# Changing an antibody Fv against a DUF1876 domain-containing protein

Target, DUF1876 domain-containing protein: MTTQHWNIDLSFEEDGTRTACKASLTGPNAPGVEGKGIARRNPGDTPDAKIGEELAAARACSELAHELVGRAAADVESHTHRPADIGM

Starting Fv, with VH and VL each numbered sequentially: VH: EVQLVQSGAEVKKPGSSVKVSCKASGYVLTLNYIHWVRQAPGQSLEWIGYIDRSYGEADYNQKFKNRATLTVDNPTNTAYMELSSLRSEDTAFYYCVNFKKYISYWGQGTLVTVSS VL: DIQLTQSPSTLSASVGDRVTITCRASESLDKYGFSYLTWFQQKPGKAPKLLMYAADKLASGVPSRFSGSGSGTEFTLTISSLQPDDFATYYCQQSDAFGVSFGQGTKVEVK

Co-folded model of the target and the binder:
Amino acid sequence: MTTQHWNIDLSFEEDGTRTACKASLTGPNAPGVEGKGIARRNPGDTPDAKIGEELAAARACSELAHELVGRAAADVESHTHRPADIGM
Amino acid sequence: EVQLVQSGAEVKKPGSSVKVSCKASGYVLTLNYIHWVRQAPGQSLEWIGYIDRSYGEADYNQKFKNRATLTVDNPTNTAYMELSSLRSEDTAFYYCVNFKKYISYWGQGTLVTVSS
Amino acid sequence: DIQLTQSPSTLSASVGDRVTITCRASESLDKYGFSYLTWFQQKPGKAPKLLMYAADKLASGVPSRFSGSGSGTEFTLTISSLQPDDFATYYCQQSDAFGVSFGQGTKVEVK
């Protein structure tokens, strides 16, 4: 039995009104996909980095999942030479 | 496979508004952020802003914040850029763009001409 | 916001020449082990085409005569032996978490 490990690396940048997260997939034979999420607050709200990071991370991971599905569909199509329909 | 197709060229008078469309096709679930970039003839590229298609949230270059409006219509996979209070210096090619790490998807460009 | 300044603005060259274009950023583009610097090539009447990403990585289908280097605030694009297809305008671009900036462009012309 052989195990493979991939890592998702979440990195954050913030200004006074917005938090951005980048979700990067790494590992042996991992596709070079990533996802990005941005969360913002209404003017006048007190900034809370933890809430902004949670929302931005969730949005980045959602985009990463869609990128993975798109890559998997493309890989199936190149292997079978037929259209692929891989849902989430 | 992903394509961005923009609406046709427009001729506008100063003081009016223009709305350019950008329709996405292919695997559109990965096109969450649509950017708009313009280029006056013979000039450099200028970033206008982006919109998050999933949440309808937009941010703008400060230069355009009071005149540009970015919107989306997700049932049709179409993003829109509206620029108001047009001046002759707004004459440019307008592009919609999705930027990824290793590739970028550009619309074909829309020429907007502002003249009396 | 981050400002990008390219030099030269215009460059006259012949086929076979080595061409070097520079891009200077108003602040460091290095974050999380990456340099957020991209190079685009644009020909008249066409949308820009991705040439290099992450400062030194070739985009798919780009000939190996193109190379990029640099980090921090200073970056270069080099064409080792200019070909007829390489007469174009080149832009550096950065895309940080919240915004996008372009250099003013470098036009490479026939001498």
């Amino acid at each position: 039995m052989t195990t493979q490990h991939w890592n998702i690396d979440l990195s954050f940048e913030e200004d006074g009104t917005r938090t951005a997260c980048k979700a990067s997939l790494t590992g042996p034979n991992a596709p070079g996909v990533e996802g990005k999420g941005i969360a913002r607050r209404n003017p006048g709200d007190t900034p809370d980095a933890k809430i902004g990071e949670e929302l931005a991370a969730a949005r980045a991971c959602s985009e990463l999942a869609h990128e993975l599905v798109g890559r998997a569909a493309a890989d199936v199509e190149s292997h079978t030479h037929r259209p692929a329909d891989i849902g989430m | 496979e992903v394509q961005l197709v923009q609406s046709g060229a427009e001729v506008k008078k100063p003081g009016s508004s223009v709305k350019v469309s950008c329709k996405a096709s292919g695997y559109v679930l990965t096109l969450n952020y649509i950017h708009w970039v313009r280029q006056a003839p013979g000039q450099s590229l200028e970033w206008i802003g982006y919109i998050d298609r999933s949440y309808g949230e937009a941010d703008y270059n400060q230069k355009f914040k009071n005149r540009a409006t970015l919107t989306v219509d997700n049932p049709t996979n179409t993003a829109y850029m509206e620029l108001s209070s047009l001046r002759s210096e707004d004459t440019a090619f307008y592009y919609c763009v999705n930027f990824k790490k290793y590739i970028s998807y550009w619309g074909q460009g829309t020429l907007v001409t502002v003249s009396s | 916001d981050i400002q990008l300044t390219q030099s030269p603005s215009t460059l006259s060259a012949s086929v076979g020449d080595r061409v070097t274009i520079t891009c200077r950023a108003s602040e460091s583009l290095d974050k999380y082990g990456f340099s957020y610097l991209t190079w685009f090539q644009q020909k008249p009447g066409k949308a820009p085409k991705l040439l290099m990403y992450a400062a030194d990585k070739l985009a798919s289908g780009v000939p190996s005569r193109f190379s990029g280097s640099g980090s921090g605030t200073e970056f270069t694009l080099t064409i080792s032996s200019l070909q007829p297809d390489d007469f174009a305008t080149y832009y550096c671009q950065q895309s940080d978490a919240f915004g996008v900036s372009f250099g003013q462009g470098t036009k490479v012309e026939v001498k």

All structures here were modelled, and every effect on binding was predicted from those models rather than measured.

## Step 1: VL leucine 29 to isoleucine, tyrosine 32 to lysine, serine 95 to glutamine and aspartate 96 to glutamate

In CDR-L1, VL Tyr32 lay against target Ser11 and hydrogen-bonded to the backbone of target Phe12. In CDR-L3, VL Asp96 grazed target Lys36. VL Leu29 and Ser95 had no lasting contact.

The changed binder was predicted to bind more avidly than the starting design and became the baseline. VL Lys32 took over a salt bridge to target Glu13 from VL Lys31, VL Glu96 made a backbone hydrogen bond to target Lys36, and VL Gly33 and Phe34 gained contacts. A closer fit along the target's strands may explain the gain, though no single change could be credited.

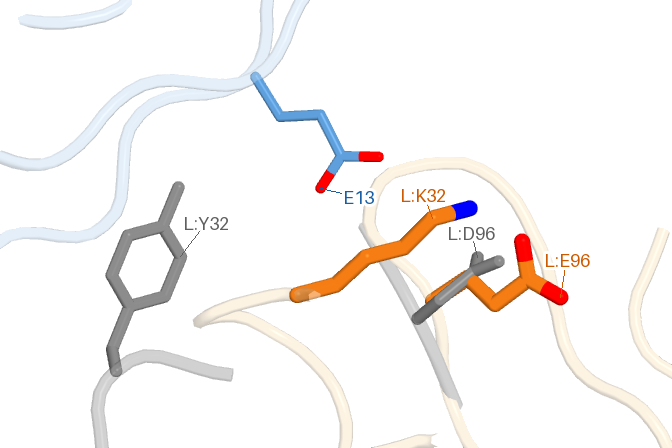
VL tyrosine 32 to lysine and aspartate 96 to glutamate near target Glu13, with the old binder laid onto the new pose, old side chains gray, new ones orange and the target blue. In every panel, a dashed line is a polar contact in that particular model; only those that persist from model to model count as bonds in the text.

## Step 2: VH tyrosine 27 to arginine and glutamate 57 to glutamine; VL phenylalanine 34 to lysine and alanine 97 to tryptophan

VH Tyr27, in CDR-H1, touched the target helix at His66 and Gly70, while VH Glu57, in CDR-H2, paired with target Arg40 and Arg59. VL Phe34 covered target Phe12, Glu13 and Ala20 through Lys22. VL Ala97 met target Glu13 and Lys36.

With these changes, predicted affinity fell. VL Trp97 spread over the patch that VL Lys34 had vacated, and VH Arg27 reached target Glu77. These contacts apparently did not make up for two lost salt bridges and the lost hydrogen bonds to target Lys22.

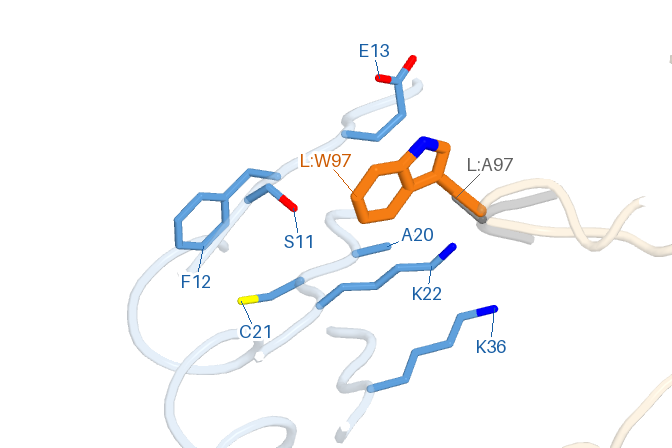
VL alanine 97 to tryptophan, with target Ser11 through Glu13, Ala20 through Lys22, and Lys36.

## Step 3: VH glutamate 57 to phenylalanine; VL lysine 32 to arginine and phenylalanine 98 to leucine

VH Glu57 and VL Lys32 both held salt bridges. VL Phe98, in CDR-L3, rested on target Glu14, Asp15, Arg18 through Ala20, and Ile38.

Next to the baseline, this variant was predicted to bind far worse. It had no reliable modelled pose, so the cause was uncertain, but losing both an acid and a broad ring was a plausible one.

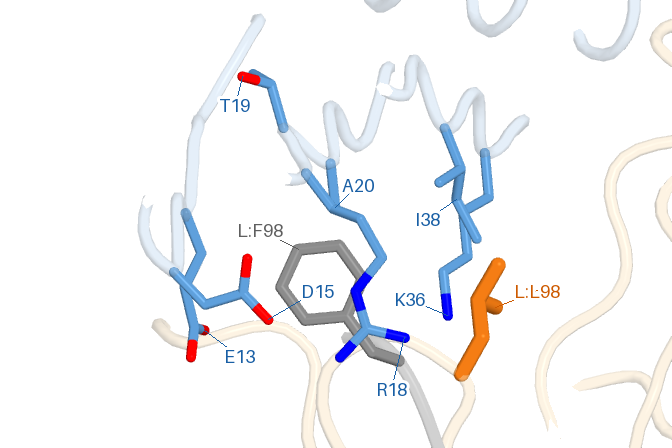
VL phenylalanine 98 to leucine, laid onto the earlier pose near target Arg18, Ala20 and Ile38.

## Step 4: VH asparagine 32 to tyrosine and tyrosine 55 to leucine; VL phenylalanine 98 to leucine

VH Asn32 and Tyr55 leaned on the target helix at Glu63 and Arg59, respectively. VL Phe98 covered the patch around target Ala20.

This binder was expected to bind far less avidly than the baseline and could not be placed with confidence. The shared VL Leu98 was a suspect, although a bulky VH Tyr32 might also have crowded the helix.

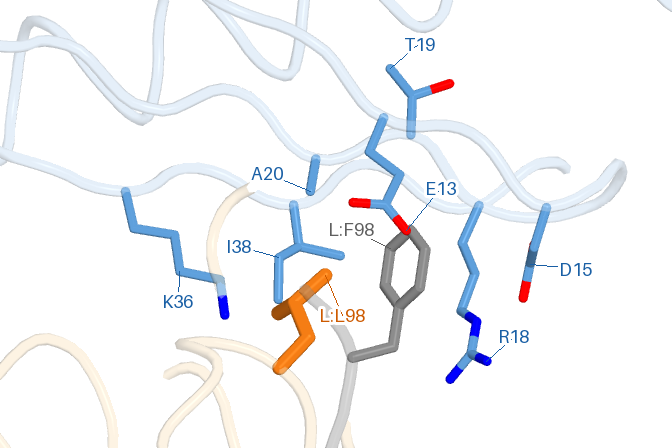
VL phenylalanine 98 to leucine on the earlier pose, beside target Asp15, Arg18 and Ile38.

## Step 5: VH leucine 29 to proline, tyrosine 33 to phenylalanine and tyrosine 102 to asparagine; VL lysine 32 to tyrosine

VH Tyr33, in CDR-H1, packed against target Lys36 and Ile38 and hydrogen-bonded to their backbone. VH Leu29 touched target His66, VH Tyr102 brushed target Gly32 and Arg71, and VL Lys32 paired with target Glu13.

Computed affinity dropped steeply, and no dependable pose emerged. Phenylalanine lacks the hydroxyl that presumably made those backbone bonds, and proline may have distorted CDR-H1.

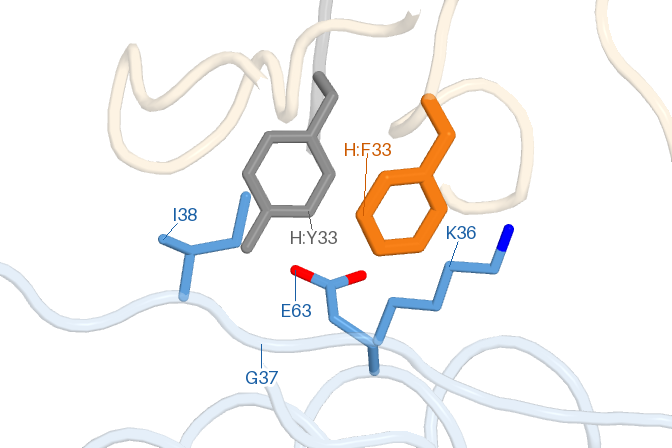
VH tyrosine 33 to phenylalanine, with target Lys36, Gly37, Ile38 and Glu63.

## Step 6: VH leucine 29 to isoleucine; VL glycine 33 to tyrosine

VH Leu29 sat against target His66. VL Gly33, in CDR-L1, offered only a backbone hydrogen bond to target Lys22.

Next to the baseline, the variant bound better in the prediction, and both changes were carried forward. VH Ile29 kept the same contact, while VL Tyr33 retained the hydrogen bond and added packing on target Ser11 and Glu13. Covering that strand surface was the likelier source of the gain.

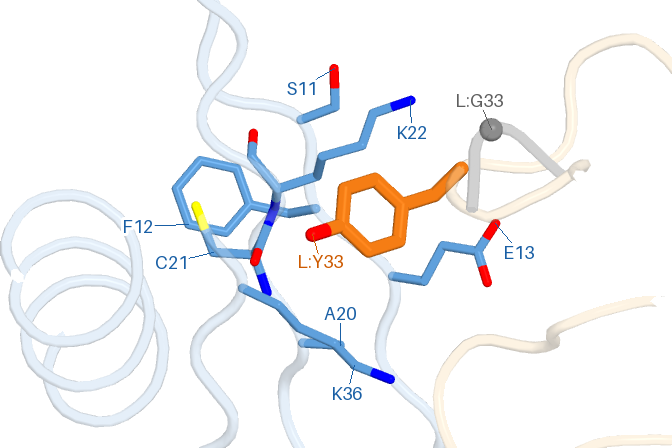
VL glycine 33 to tyrosine, near target Ser11, Glu13 and Lys22.

## Step 7: VH isoleucine 29 to leucine and isoleucine 103 to glycine; VL tyrosine 33 to valine

VH Ile29 touched target His66, and VH Ile103, in CDR-H3, had no stable contact. VL Tyr33 met target Ser11, Glu13 and Lys22.

This binder was predicted to bind more avidly and became the baseline. VL Val33 packed on all three of those residues and added a backbone hydrogen bond to target Glu13. Compact, branched valine favors an extended backbone, which may have suited these strands. VH Leu29 still touched target His66, and any effect of VH Gly103 was probably indirect.

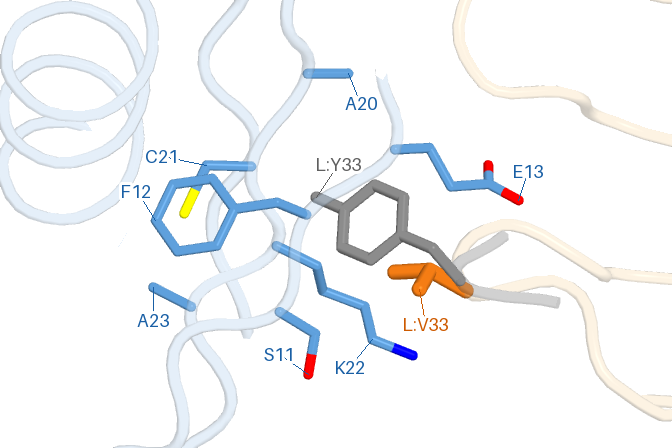
VL tyrosine 33 to valine, with target Ser11 through Glu13 and Ala20 through Ala23.

## Step 8: VH threonine 30 to serine, tyrosine 50 to phenylalanine and tyrosine 55 to serine; VL tyrosine 36 to arginine

VH Thr30 rested on target His66 and Glu67, VH Tyr50 on target Ile38, and VH Tyr55 on target Arg59. VL Tyr36 hydrogen-bonded to target Glu34.

Predicted affinity held about steady, and the baseline stayed. VH Phe50 kept its packing, VH Ser30 added a hydrogen bond to target Glu67, and VL Arg36 paired with target Glu34. Those gains may have been offset by VL Arg36 sitting near the like charge of target Lys22, and by lost VH contacts with target Arg59 and Glu63.

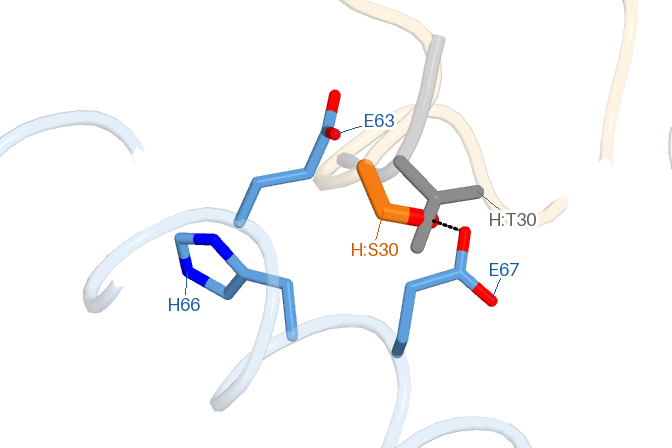
VH threonine 30 to serine, beside target Glu63, His66 and Glu67.

## Step 9: VH aspartate 52 to lysine; VL tyrosine 36 to tryptophan, alanine 97 to lysine and phenylalanine 98 to aspartate

VH Asp52 made no regular contact, and VL Tyr36 bonded to target Glu34. VL Ala97 met target Glu13 and Lys36, while VL Phe98 lay across target Asp15, Arg18 through Ala20, and Ile38.

Compared with the baseline, modelled binding was much worse, with no trustworthy pose. An acid in place of the ring may have been costly, since it would face nonpolar surface and target Asp15.

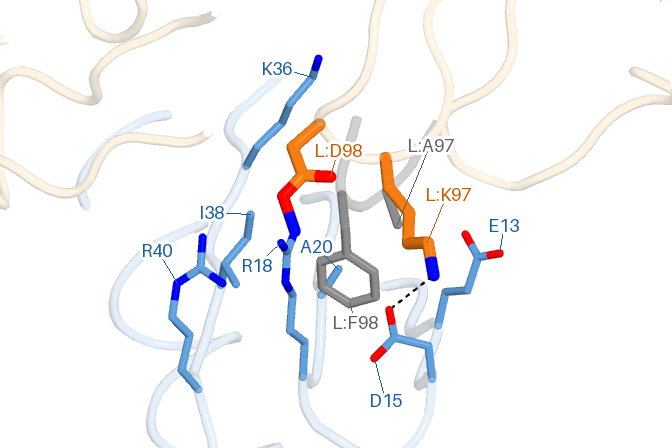
VL phenylalanine 98 to aspartate and alanine 97 to lysine, near target Glu13, Asp15, Lys36 and Ile38.

## Step 10: VH tyrosine 33 to aspartate and glutamate 57 to tryptophan

VH Tyr33 gripped target Lys36 and Ile38. VH Glu57 lay against target Arg40 and formed a salt bridge with target Arg59.

The binder was expected to bind much less avidly than the baseline. VH Asp33 scarcely reached target Ile38, probably being too short to replace tyrosine. VH Trp57 found target Ala39, Arg40 and Asn42, but gave up the salt bridge.

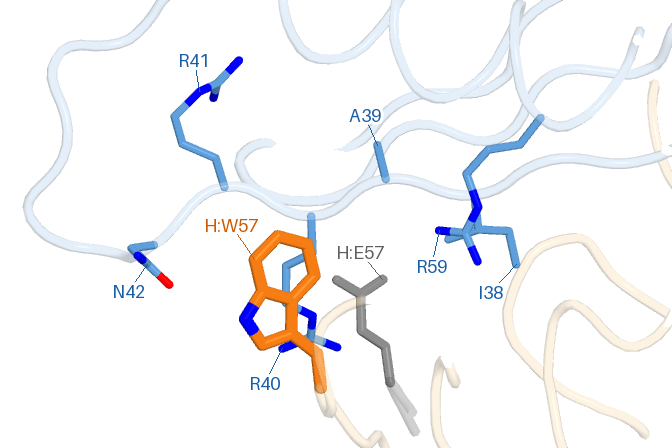
VH glutamate 57 to tryptophan, with target Ile38 through Asn42 and Arg59.

## Step 11: VH glutamate 57 to arginine; VL phenylalanine 34 to lysine

VH Glu57 sat by target Arg40 and Arg59. VL Phe34 covered target Glu13, Ala20 through Lys22, and Lys36.

With this pair, predicted affinity fell sharply. VH Arg57 put a positive charge beside target Arg40, and VL Lys34 kept only a glancing contact with target Glu13. Charge repulsion and lost packing probably both contributed.

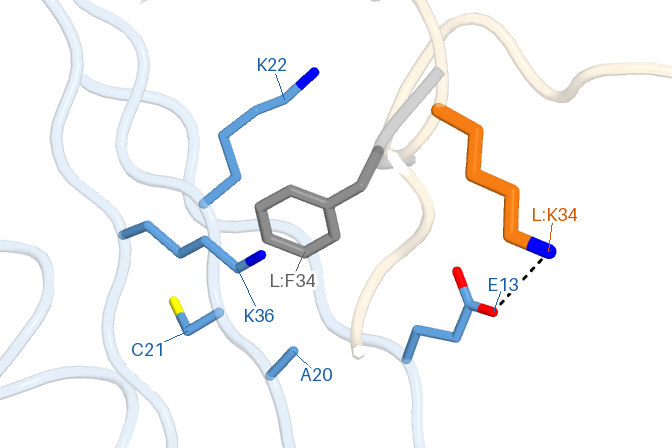
VL phenylalanine 34 to lysine, with target Glu13, Ala20, Cys21, Lys22 and Lys36.

## Step 12: VH tyrosine 33 to leucine and lysine 101 to arginine; VL phenylalanine 98 to leucine

VH Tyr33 bonded to target Lys36 and Ile38, and VH Lys101 touched target Glu34. VL Phe98 stretched from target Asp15 to Ile38.

Next to the baseline, the variant was computed to bind far worse. VH Arg101 kept its contact, but VH Leu33 lost the hydrogen bonds and VL Leu98 reached only target Asp15 and Arg18. Leucine seemed unable to match either ring's reach.

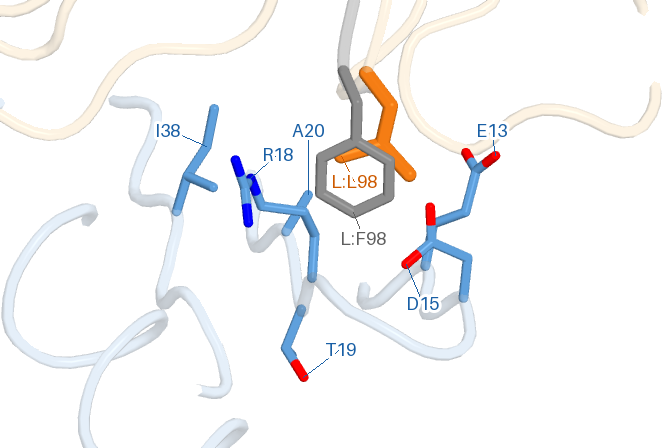
VL phenylalanine 98 to leucine, with target Glu13, Asp15, Arg18 through Ala20, and Ile38.

## Step 13: VH leucine 29 to isoleucine and glycine 103 to isoleucine; VL valine 33 to glycine and glutamine 95 to serine

VH Leu29 touched target His66, and VL Val33 held target Ser11, Glu13 and Lys22. Neither VH Gly103 nor VL Gln95 had a persistent contact.

This binder was predicted to bind far less avidly than the baseline and lacked a convincing pose. Losing valine's packing may have mattered, but every substituted residue had appeared in an earlier baseline, so the contacts did not explain so large a drop.

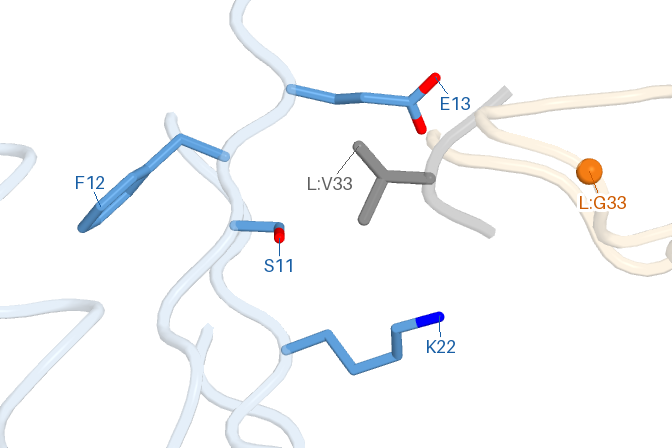
VL valine 33 to glycine, laid onto the earlier pose near target Ser11, Phe12, Glu13 and Lys22.

## Step 14: VH leucine 29 to proline, tyrosine 50 to glutamine, lysine 100 to aspartate and tyrosine 102 to arginine

VH Leu29 touched target His66, and VH Tyr50 touched target Ile38. In CDR-H3, VH Lys100 paired with target Glu63 and Glu67, while VH Tyr102 only skimmed the surface.

Modelled affinity fell. VH Pro29, Asp100 and the unchanged Tyr27 lost hold of the helix, VH Gln50 made only faint contacts, and VH Arg102 approached target Arg71. Mismatched charges and lost packing were the likely costs.

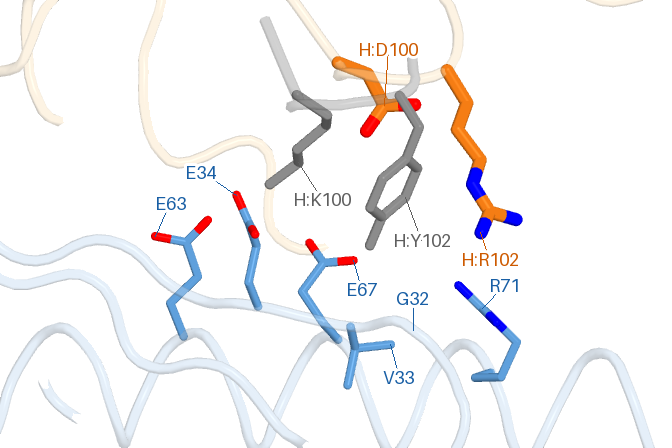
VH tyrosine 102 to arginine and lysine 100 to aspartate, near target Glu63, Glu67 and Arg71.

## Step 15: VH tyrosine 27 to valine and tyrosine 50 to phenylalanine; VL alanine 97 to leucine

VH Tyr27 hydrogen-bonded to the backbone of target His66 and packed against it and Gly70. VH Tyr50 touched target Ile38, and VL Ala97 met target Glu13 and Lys36.

Against the baseline, predicted binding was far worse. VH Val27 no longer reached the helix, and VL Leu97 touched target Asp15 but lost the backbone bond to target Lys36. These two were likelier causes than VH Phe50, which kept its packing, as in step 8.

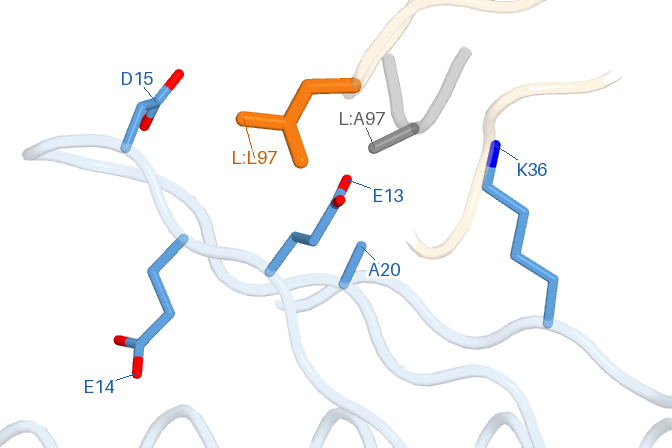
VL alanine 97 to leucine, with target Glu13 through Asp15, Ala20 and Lys36.

## What this target wants from a binder

The best design came from step 7. It carried VH Gly103 and VL Ile29, Lys32, Val33, Gln95 and Glu96, and was predicted to bind far better than the start, with a confidently modelled interface.

Final sequence: VH: EVQLVQSGAEVKKPGSSVKVSCKASGYVLTLNYIHWVRQAPGQSLEWIGYIDRSYGEADYNQKFKNRATLTVDNPTNTAYMELSSLRSEDTAFYYCVNFKKYGSYWGQGTLVTVSS VL: DIQLTQSPSTLSASVGDRVTITCRASESIDKKVFSYLTWFQQKPGKAPKLLMYAADKLASGVPSRFSGSGSGTEFTLTISSLQPDDFATYYCQQQEAFGVSFGQGTKVEVK

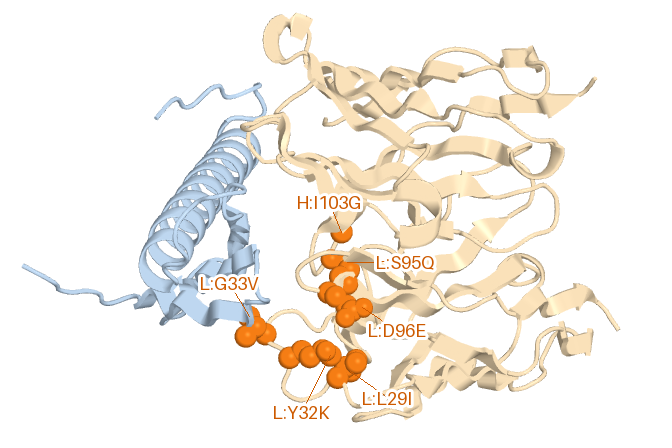
The final complex, with the target pale blue, the binder pale orange and side chains that differ from the start as orange spheres.

Changes always came in groups, so individual preferences are inferences. On the target's strands, the predictions favor aromatic rings at VL 34 and VL 98, compact valine at VL 33, small alanine at VL 97, and tyrosine at VH 33 to bond with the backbone of target Lys36 and Ile38. Either tyrosine or phenylalanine appears to suit VH 50.

Along the helix, they favor tyrosine at VH 27 and leucine or isoleucine at VH 29 against target His66, with lysine at VH 100 facing target Glu63 and Glu67. Acids at VH 57 and VH 59 complement target Arg18, Arg40 and Arg59.

They disfavor replacing the key rings with smaller or charged side chains, putting proline at VH 29, removing the acid at VH 57, and placing positive charges beside the target's arginines.